# Mutational analysis of a nanobody against a transcriptional regulator

The target was a transcriptional regulator, possibly a single domain of the full protein.

Target sequence: MIRQKILQQLLEWIECNLEHPISIEDIAQKSGYSRRNIQLLFRNFMHVPLGEYIRKRRLCRAAILVRLTAKSMLDIALSLHFDSQQSFSREFKKLFGCSPREYRHRDYWDLANIFPSF

Starting nanobody, numbered sequentially along the chain: QVQLVESGGGVVQPGRSLRLSCAASGFIIQLFATGWYRQAPGKQRELVASIRHFGGRTNYADSVKGRFTISRDNSKNTMYLQMNSLKPEDTAVYYCAKADPFRPGSVDYWGQGTQVTVSS

Co-folded model of the target and the binder:
């Protein structure tokens, strides 16, 4: 369906651009929809607001960076366009149940059986 | 009102095949990652196979690679698990699952499960 293809392209574009600025204007231009209509389409299909989606996907990318790199929490927060390390840590803890520093130092790592988020 | 309904389980002899189905309602299956878990008696539930959004990459547990195939028919909003060369070790309750798009490794919704028993 045309709407599903547009949404698929938008989701792929968002994933490739999490470390870059993403504006509603960029998304509208990419999709060919008005700002309002792309937000409505996204909410109807994904059941979350577009801005919340992007923010939470950035937190998921951050979790990977926290576990797989030695980057500082400030560098991770800035690369994913959080306003501050403090807001990043707060939102990370809200989503993952612990701070990014705690997440980095967990003894546990499930090597093969991670169910992908997407 | 997300719902996942498994079917196709049963009792089969070793070496035979089964095809499990998971009918999804309340969401569009191709927009999300979905997969199959299994739980043998006395064991933890384990991920068997997953398929990413939009006809994406498939992944399999090492114990089933080459024998099991996950697929979807998006027109029917249904996911499948083709299980070939079944072994007694494959005996378990099989659950279909919808991933939580915001928590890696987490399941958003589970099905009720379907029993697969492989015995002589």
């Amino acid at each position: 369906m045309i709407r599903q293809k547009i949404l698929q392209q938008l989701l792929e574009w968002i994933e490739c651009n999490l470390e870059h600025p993403i504006s509603i204007e960029d998304i509208a231009q990419k999709s060919g929809y008005s700002r309002r209509n792309i937000q409505l389409l996204f909410r109807n299909f994904m059941h979350v607001p577009l801005g919340e989606y992007i923010r939470k996907r950035r937190l998921c990318r951050a979790a990977i960076l926290v576990r797989l790199t030695a980057k500082s929490m400030l560098d991770i927060a800035l690369s994913l366009h959080f306003d501050s390390q403090q807001s990043f840590s707060r939102e990370f803890k809200k989503l993952f149940g612990c701070s990014p520093r705690e997440y980095r130092h967990r003894d546990y790592w499930d090597l093969a059986n991670i169910f992908p988020s997407f | 009102q997300v719902q996942l309904v498994e079917s196709g389980g049963g009792v089969v002899q070793p070496g035979r095949s089964l095809r499990l189905s998971c009918a999804a309602s309340g969401f569009i299956i191709q927009l999300f990652a979905t997969g199959w878990y299994r739980q043998a008696p006395g064991k933890q539930r384990e991920l068997v196979a997953s398929i990413r959004h939009f006809g994406g990459r498939t992944n399999y547990a090492d114990s089933v690679k080459g024998r099991f195939t996950i697929s979807r028919d998006n027109s029917k909003n249904t996911m499948y698990l083709q299980m070939n060369s079944l072994k007694p070790e494959d005996t378990a309750v099989y659950y279909c699952a919808k991933a939580d798009p915001f928590r890696p490794g987490s399941v958003d919704y589970w099905g009720q499960g379907t029993q697969v028993t492989v015995s002589s």

All structures and effects on binding described here were predicted by computation, and none was measured.

## Round 1: F102V

Mutant F102V showed diminished predicted binding relative to the starting nanobody, which served as the reference, meaning the best design so far. In CDR3, F102 had rested against target residues V48, Y53 and K56. The mutant could not be placed on the target with confidence, but valine was plausibly too short to cover the same surface as the aromatic ring.

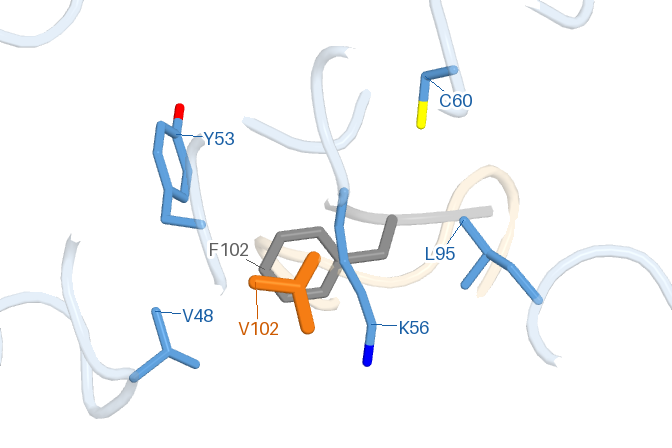
F102V, with the old side chain in gray, the new one in orange, and target residues V48, Y53, K56, C60 and L95 in blue. These views use one predicted model apiece and draw its polar contacts as dashes; the text goes by what most predictions agree on, which may be fewer bonds.

## Round 2: A99I

The modelled interface of A99I was likely worse than that of the reference. The methyl group of A99, in CDR3, had fitted against F115 and S117 in the target's C-terminal tail. No reliable complex emerged for the mutant, so crowding of the tail by the branched isoleucine remained an inference.

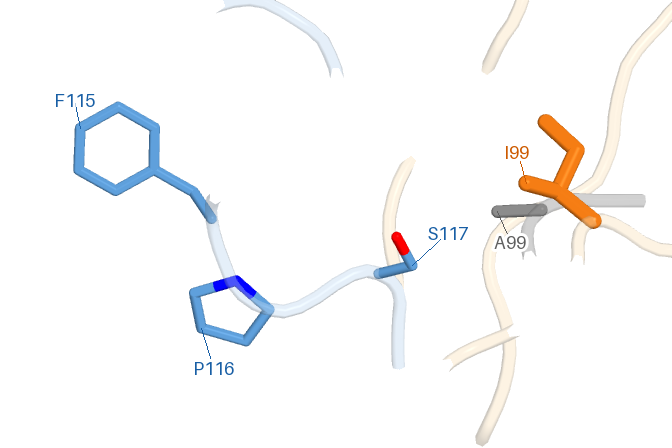
A99I beside target residues F115, P116 and S117.

## Round 3: F32V

Judged against the reference, F32V was predicted to confer diminished binding. The CDR1 residue F32 had contacted target M46, a pairing of aromatic ring and methionine that is often favorable. Valine may have been unable to reach this partner, although the mutant's binding mode was left uncertain.

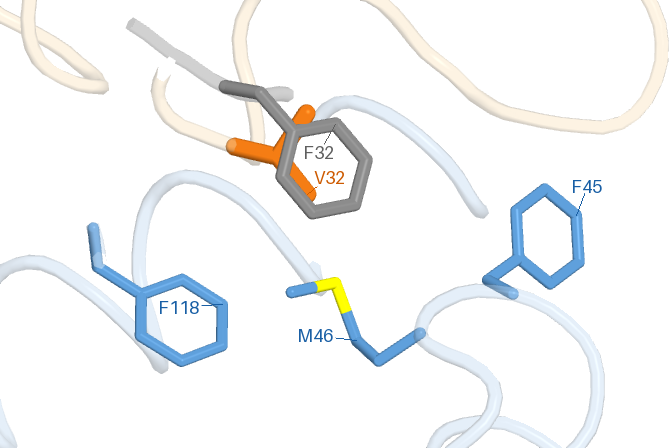
F32V with target residues F45, M46 and F118.

## Round 4: A33I and F102V

For the variant carrying A33I and F102V, the computed strength of binding shrank. A33 of CDR1 had lain against target P116 and F118, while F102 had covered the patch around target Y53. The new contacts could not be established. Because F102V had already been unfavorable alone, this round said little about isoleucine at position 33.

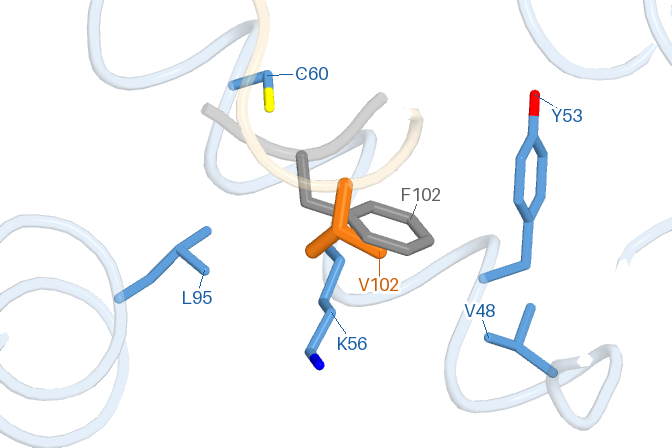
F102V in the variant laid onto the reference pose, near target V48, Y53 and K56.

## Round 5: D100E

Once D100E was in the sequence, expected affinity was lower. D100 of CDR3 had only grazed target S117, and glutamate kept its charge while adding one methylene group. The contacts did not explain the loss, and the mutant yielded no dependable model. An effect on the shape of the loop was one possibility.

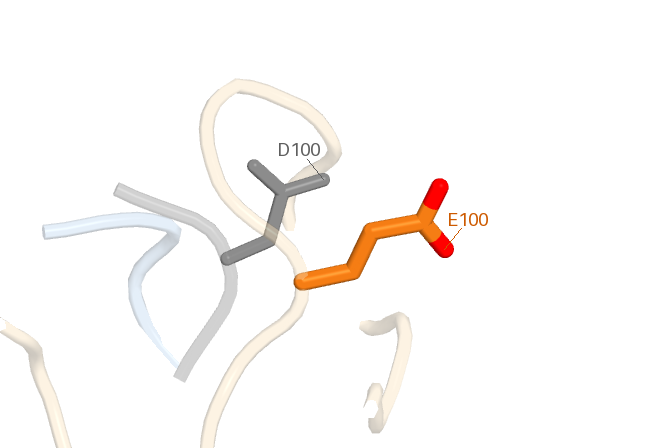
D100E, with no target residue near enough to be drawn.

## Round 6: R103E

Mutant R103E had diminished predicted binding. In CDR3, R103 had leaned on target L95 and formed a hydrogen bond to its backbone. Arginine can donate a hydrogen bond to a backbone carbonyl, whereas a charged glutamate cannot. This offered a likely explanation, though the mutant's placement was too uncertain to confirm it.

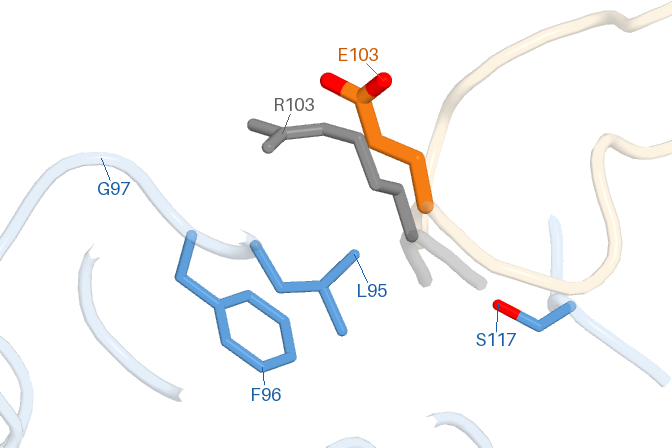
R103E near target residues L95, F96, G97 and S117.

## Round 7: L31I, S50R and F54R

With L31I, S50R and F54R together, the modelled interface was likely poorer than the reference's. L31 of CDR1 had contacted target L7 and M46. In CDR2, S50 had met target F115 and P116, and F54 had met target Q8 and L11. Two long, charged side chains may have suited these largely nonpolar surfaces poorly, but no trustworthy complex was obtained and no single mutation could be blamed.

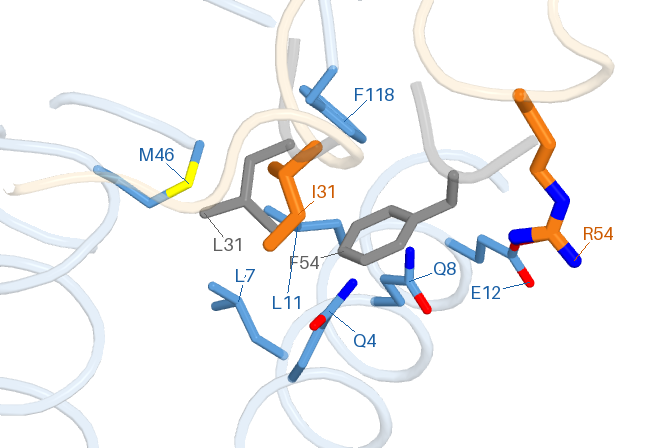
L31I and F54R among target residues including L7, Q8, L11 and M46.

## Round 8: R103G and P104A

Compared with the reference, R103G with P104A conferred weaker predicted binding. These CDR3 neighbors had engaged target L95 and F96, respectively. Glycine removed the hydrogen-bonding side chain, and both mutations would be expected to loosen the loop. Either effect could have contributed, and the bound arrangement remained unresolved.

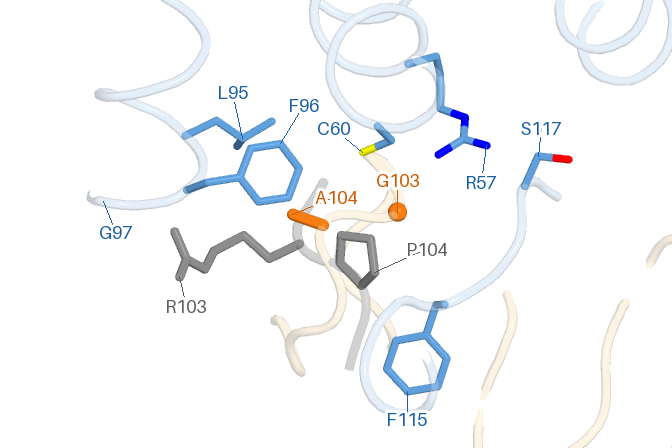
R103G and P104A with target residues including R57, L95, F96 and S117.

## Round 9: G26V, P101S and R103E

For the combination of G26V, P101S and R103E, computed binding strength fell. G26 of CDR1 had been marginal to the interface, near target H47. P101 of CDR3 had touched target F118 and bonded through its backbone to target R57. The variant had no well-defined pose. R103E, already unfavorable alone, might have accounted for the decline, leaving the other two mutations unjudged.

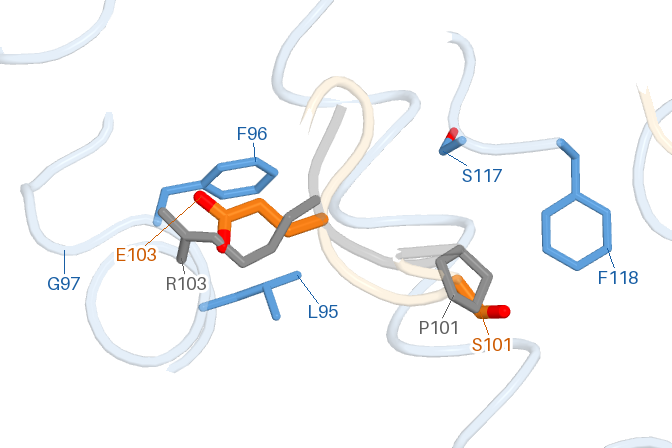
P101S and R103E in the variant laid onto the reference pose, near target L95, F96 and F118.

## Round 10: F102D

With F102D in place, affinity was predicted to be lower. Aspartate might in principle have paired with target K56, but no credible complex supported this. Like valine, it lacked the broad ring that had also covered target V48 and Y53. The two results suggested that this position needed both size and nonpolar surface.

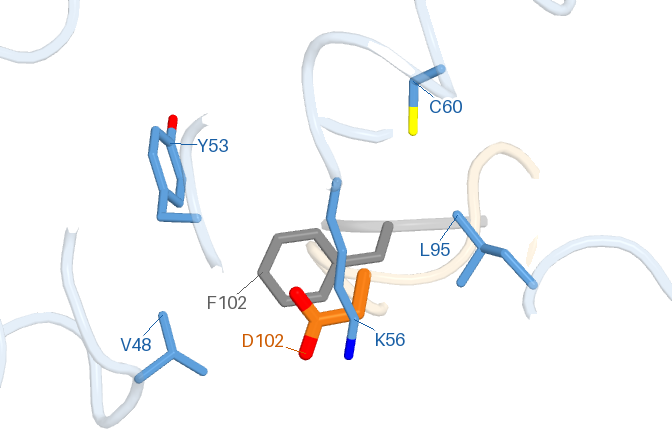
F102D laid onto the reference pose, facing target V48, Y53 and K56.

## Round 11: L31E

In mutant L31E, modelled binding to the target was diminished. L31 had sat against the hydrophobic target residues L7 and M46. Where glutamate would lie could not be determined, but burying a carboxylate there would probably cost its hydration without supplying a compensating partner.

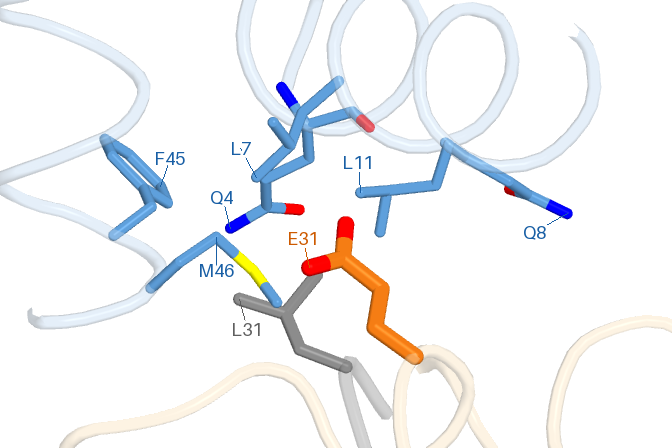
L31E with target residues including L7, L11, F45 and M46.

## Round 12: P104Y and S106D

The interface computed for P104Y with S106D was likely inferior to that of the reference. Within CDR3, P104 had contacted target F96, whereas S106 had only brushed target F115. The pair exchanged a rigid proline for a bulky aromatic residue and added a charge near a nonpolar group. These effects could not be separated, nor the new contacts reliably assigned.

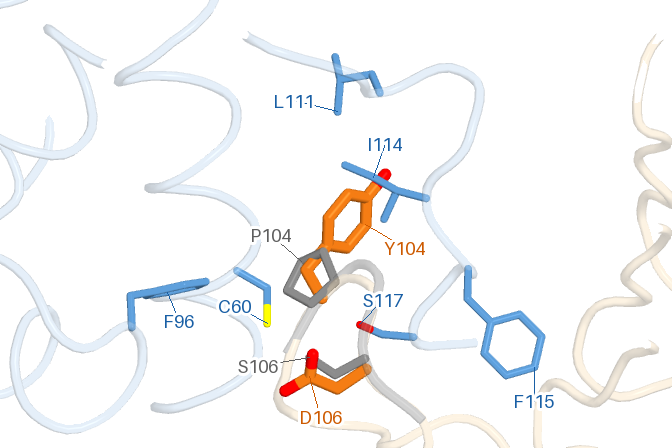
P104Y and S106D near target residues including F96, I114 and F115.

## Round 13: P101R and G105L

Relative to the reference, P101R with G105L was expected to confer diminished binding. Both CDR3 residues had made hydrogen bonds through their main chain, P101 to target R57 and G105 to the backbone of target F115. Proline and glycine have distinctive conformational preferences, so replacing them may have disturbed this geometry. No convincing pose was available to test the idea.

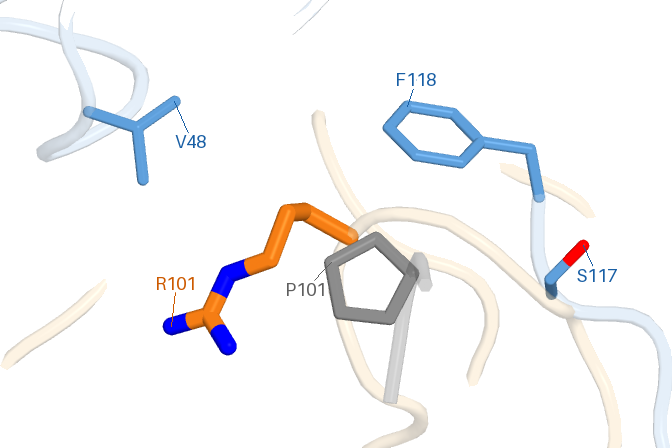
P101R in the variant laid onto the reference pose, with target V48, S117 and F118.

## Round 14: A33R and P104M

For the variant with A33R and P104M, predicted binding weakened, and the starting nanobody remained the reference. Arginine may have been too large for the space beside target P116 and F118, while methionine removed the proline that had met target F96. The complex was poorly defined, and neither mutation was isolated.

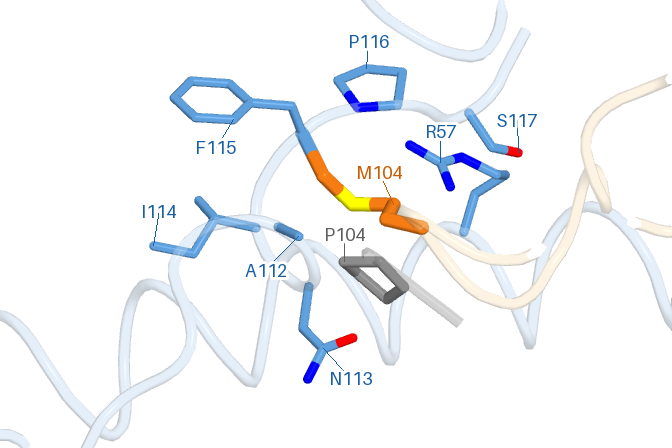
P104M with target R57 and the stretch from A112 to S117.

## Round 15: H53S

Once H53S was in the sequence, predicted affinity was far higher, and this variant became the reference. H53 of CDR2 had simply rested on target F118. Serine kept that contact, added a main-chain hydrogen bond with the F118 backbone, and bonded to target Q8 through both its backbone and its side chain.

The changes extended into CDR1, where Q30 gained packing and a backbone hydrogen bond with target Q8, and A33 paired its backbone with that of target S117. In exchange, binder L31 and S50 lost contact with target M46 and P116, respectively, and binder R52 lost its bond to the target F118 backbone. A smaller residue at position 53 plausibly let the loops settle better against the target's first helix and tail.

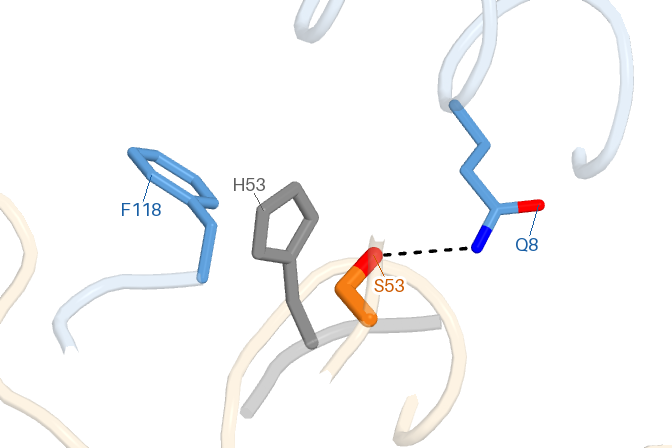
H53S with target residues Q8 and F118.

## Round 16: I28V, Q30R and T34V

The CDR1 mutant combining I28V, Q30R and T34V showed enhanced predicted binding, and all three mutations were carried forward. V28 retained the contacts of isoleucine with target Q4 and F45, and position 34 stayed at the fringe of target F115. R30 preserved the interactions with target Q8 and also lay along target Q4 and K5, despite the nearby positive charge of that lysine.

Elsewhere, binder L31 gained contact with target F45, while A33 lost its bond to target S117 and F54 its packing against target Q8. The wider reach of R30 was a possible source of the gain, but no variant tested it alone.

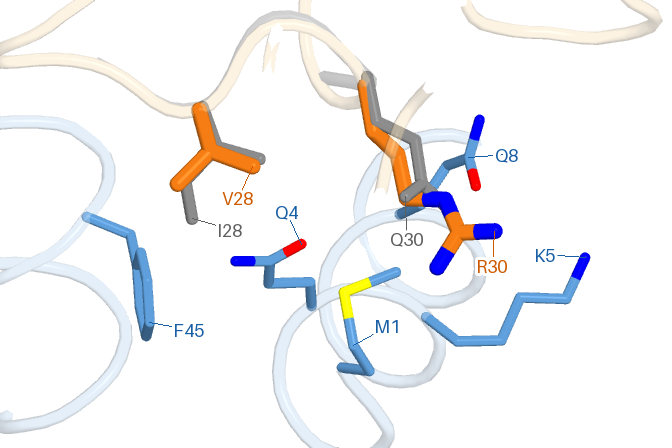
Q30R and I28V beside target M1, Q4, K5, Q8 and F45.

## Round 17: S53T and F54G

The modelled interface for S53T with F54G was likely better than that of the reference, which this variant then replaced. T53 still contacted target F118 but lacked the hydrogen bonds of serine to target Q8 and F118. F54 had covered target L11, E12, E15 and F118, whereas glycine scarcely reached target Q8 and E12.

Binder L31 recovered target M46, R52 regained its bond to the target F118 backbone, and P104 acquired contact with target S117. Binder A99 lost that same partner, and R30 gave up its packing and backbone bond with target Q8. The contacts at the mutated positions did not explain the improvement. A less bulky, more flexible CDR2 may have seated its neighbors better, though the credit belonged to the pair.

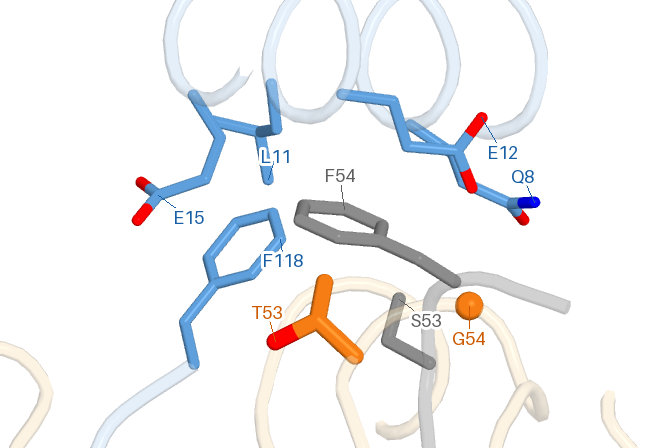
F54G and S53T with target Q8, L11, E12, E15 and F118.

## Round 18: R103F

Judged against the reference, R103F conferred greatly diminished predicted binding and was not retained. Phenylalanine lay against target L95 but could not reproduce the hydrogen bond from arginine to its backbone. Binder A97 also lost target F115, and F102 lost target R57, although R30 regained packing with target Q8. Together with R103E, this suggested that the position needed a hydrogen-bond donor and that nonpolar contact was no substitute.

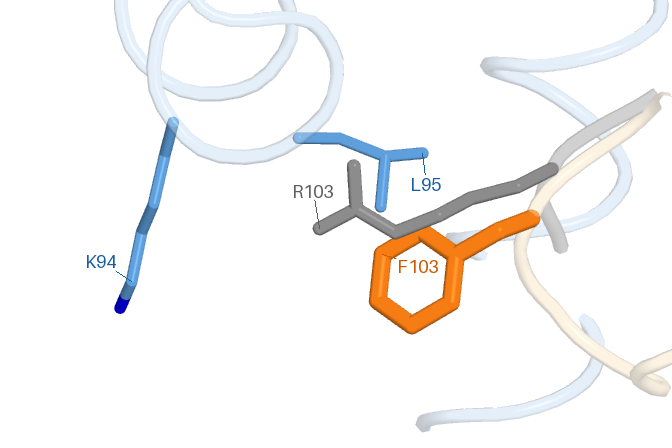
R103F next to target K94 and L95.

## Round 19: G105Y

For the G105Y variant, computed binding strength shrank, leaving the reference unchanged. Tyrosine kept the main-chain hydrogen bond with target F115 and added contacts with target W109 and I114. However, binder P104 switched from target S117 to F96, and F102 lost target R57. Accommodating the ring may have shifted CDR3 at a cost that outweighed the added contacts.

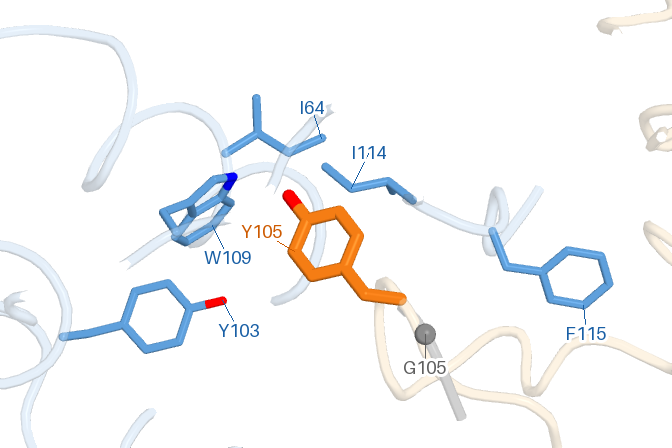
G105Y among target residues I64, Y103, W109, I114 and F115.

## The resulting design

The best design in the series was that of round 17, which carried I28V, Q30R, T34V, H53T and F54G relative to the start. Its predicted binding was far better than that of the starting nanobody, and its interface was modelled with confidence.

Final sequence: QVQLVESGGGVVQPGRSLRLSCAASGFVIRLFAVGWYRQAPGKQRELVASIRTGGGRTNYADSVKGRFTISRDNSKNTMYLQMNSLKPEDTAVYYCAKADPFRPGSVDYWGQGTQVTVSS

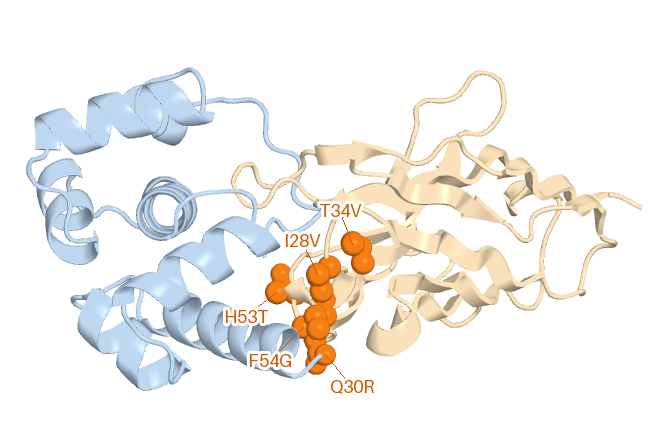
The whole final complex, with the target in pale blue, the binder in pale orange and the side chains that differ from the start as orange spheres.

## What the predictions favored

The predictions favored a binder that enclosed the target's C-terminal tail. Target F115 was surrounded by binder Y37, L47, S50, A97, A99 and V107, and its backbone paired with G105. Binder A33, R52 and T53 held target F118. Small side chains appeared to suit this region, notably alanine at 99, glycine at 105 and serine or threonine at 53, the threonine tested only alongside glycine at 54.

On the target's helices, the preferred binder offered hydrophobic L31 and aromatic F32 to the surface around target M46, a large ring at 102 to target Y53 and its neighbors, and arginine at 103 to the backbone of target L95. Binder V28 and R30 lined the first helix, although their benefit was seen only jointly with V34.

The changes to avoid, by these predictions, were shrinking the aromatic residues at binder positions 32 and 102, placing acids at 31, 102 or 103, removing the donor at 103, lengthening D100 and adding bulk at 99 or 105. The prolines at 101 and 104 seemed safest left in place, though they were replaced only in combination with other mutations.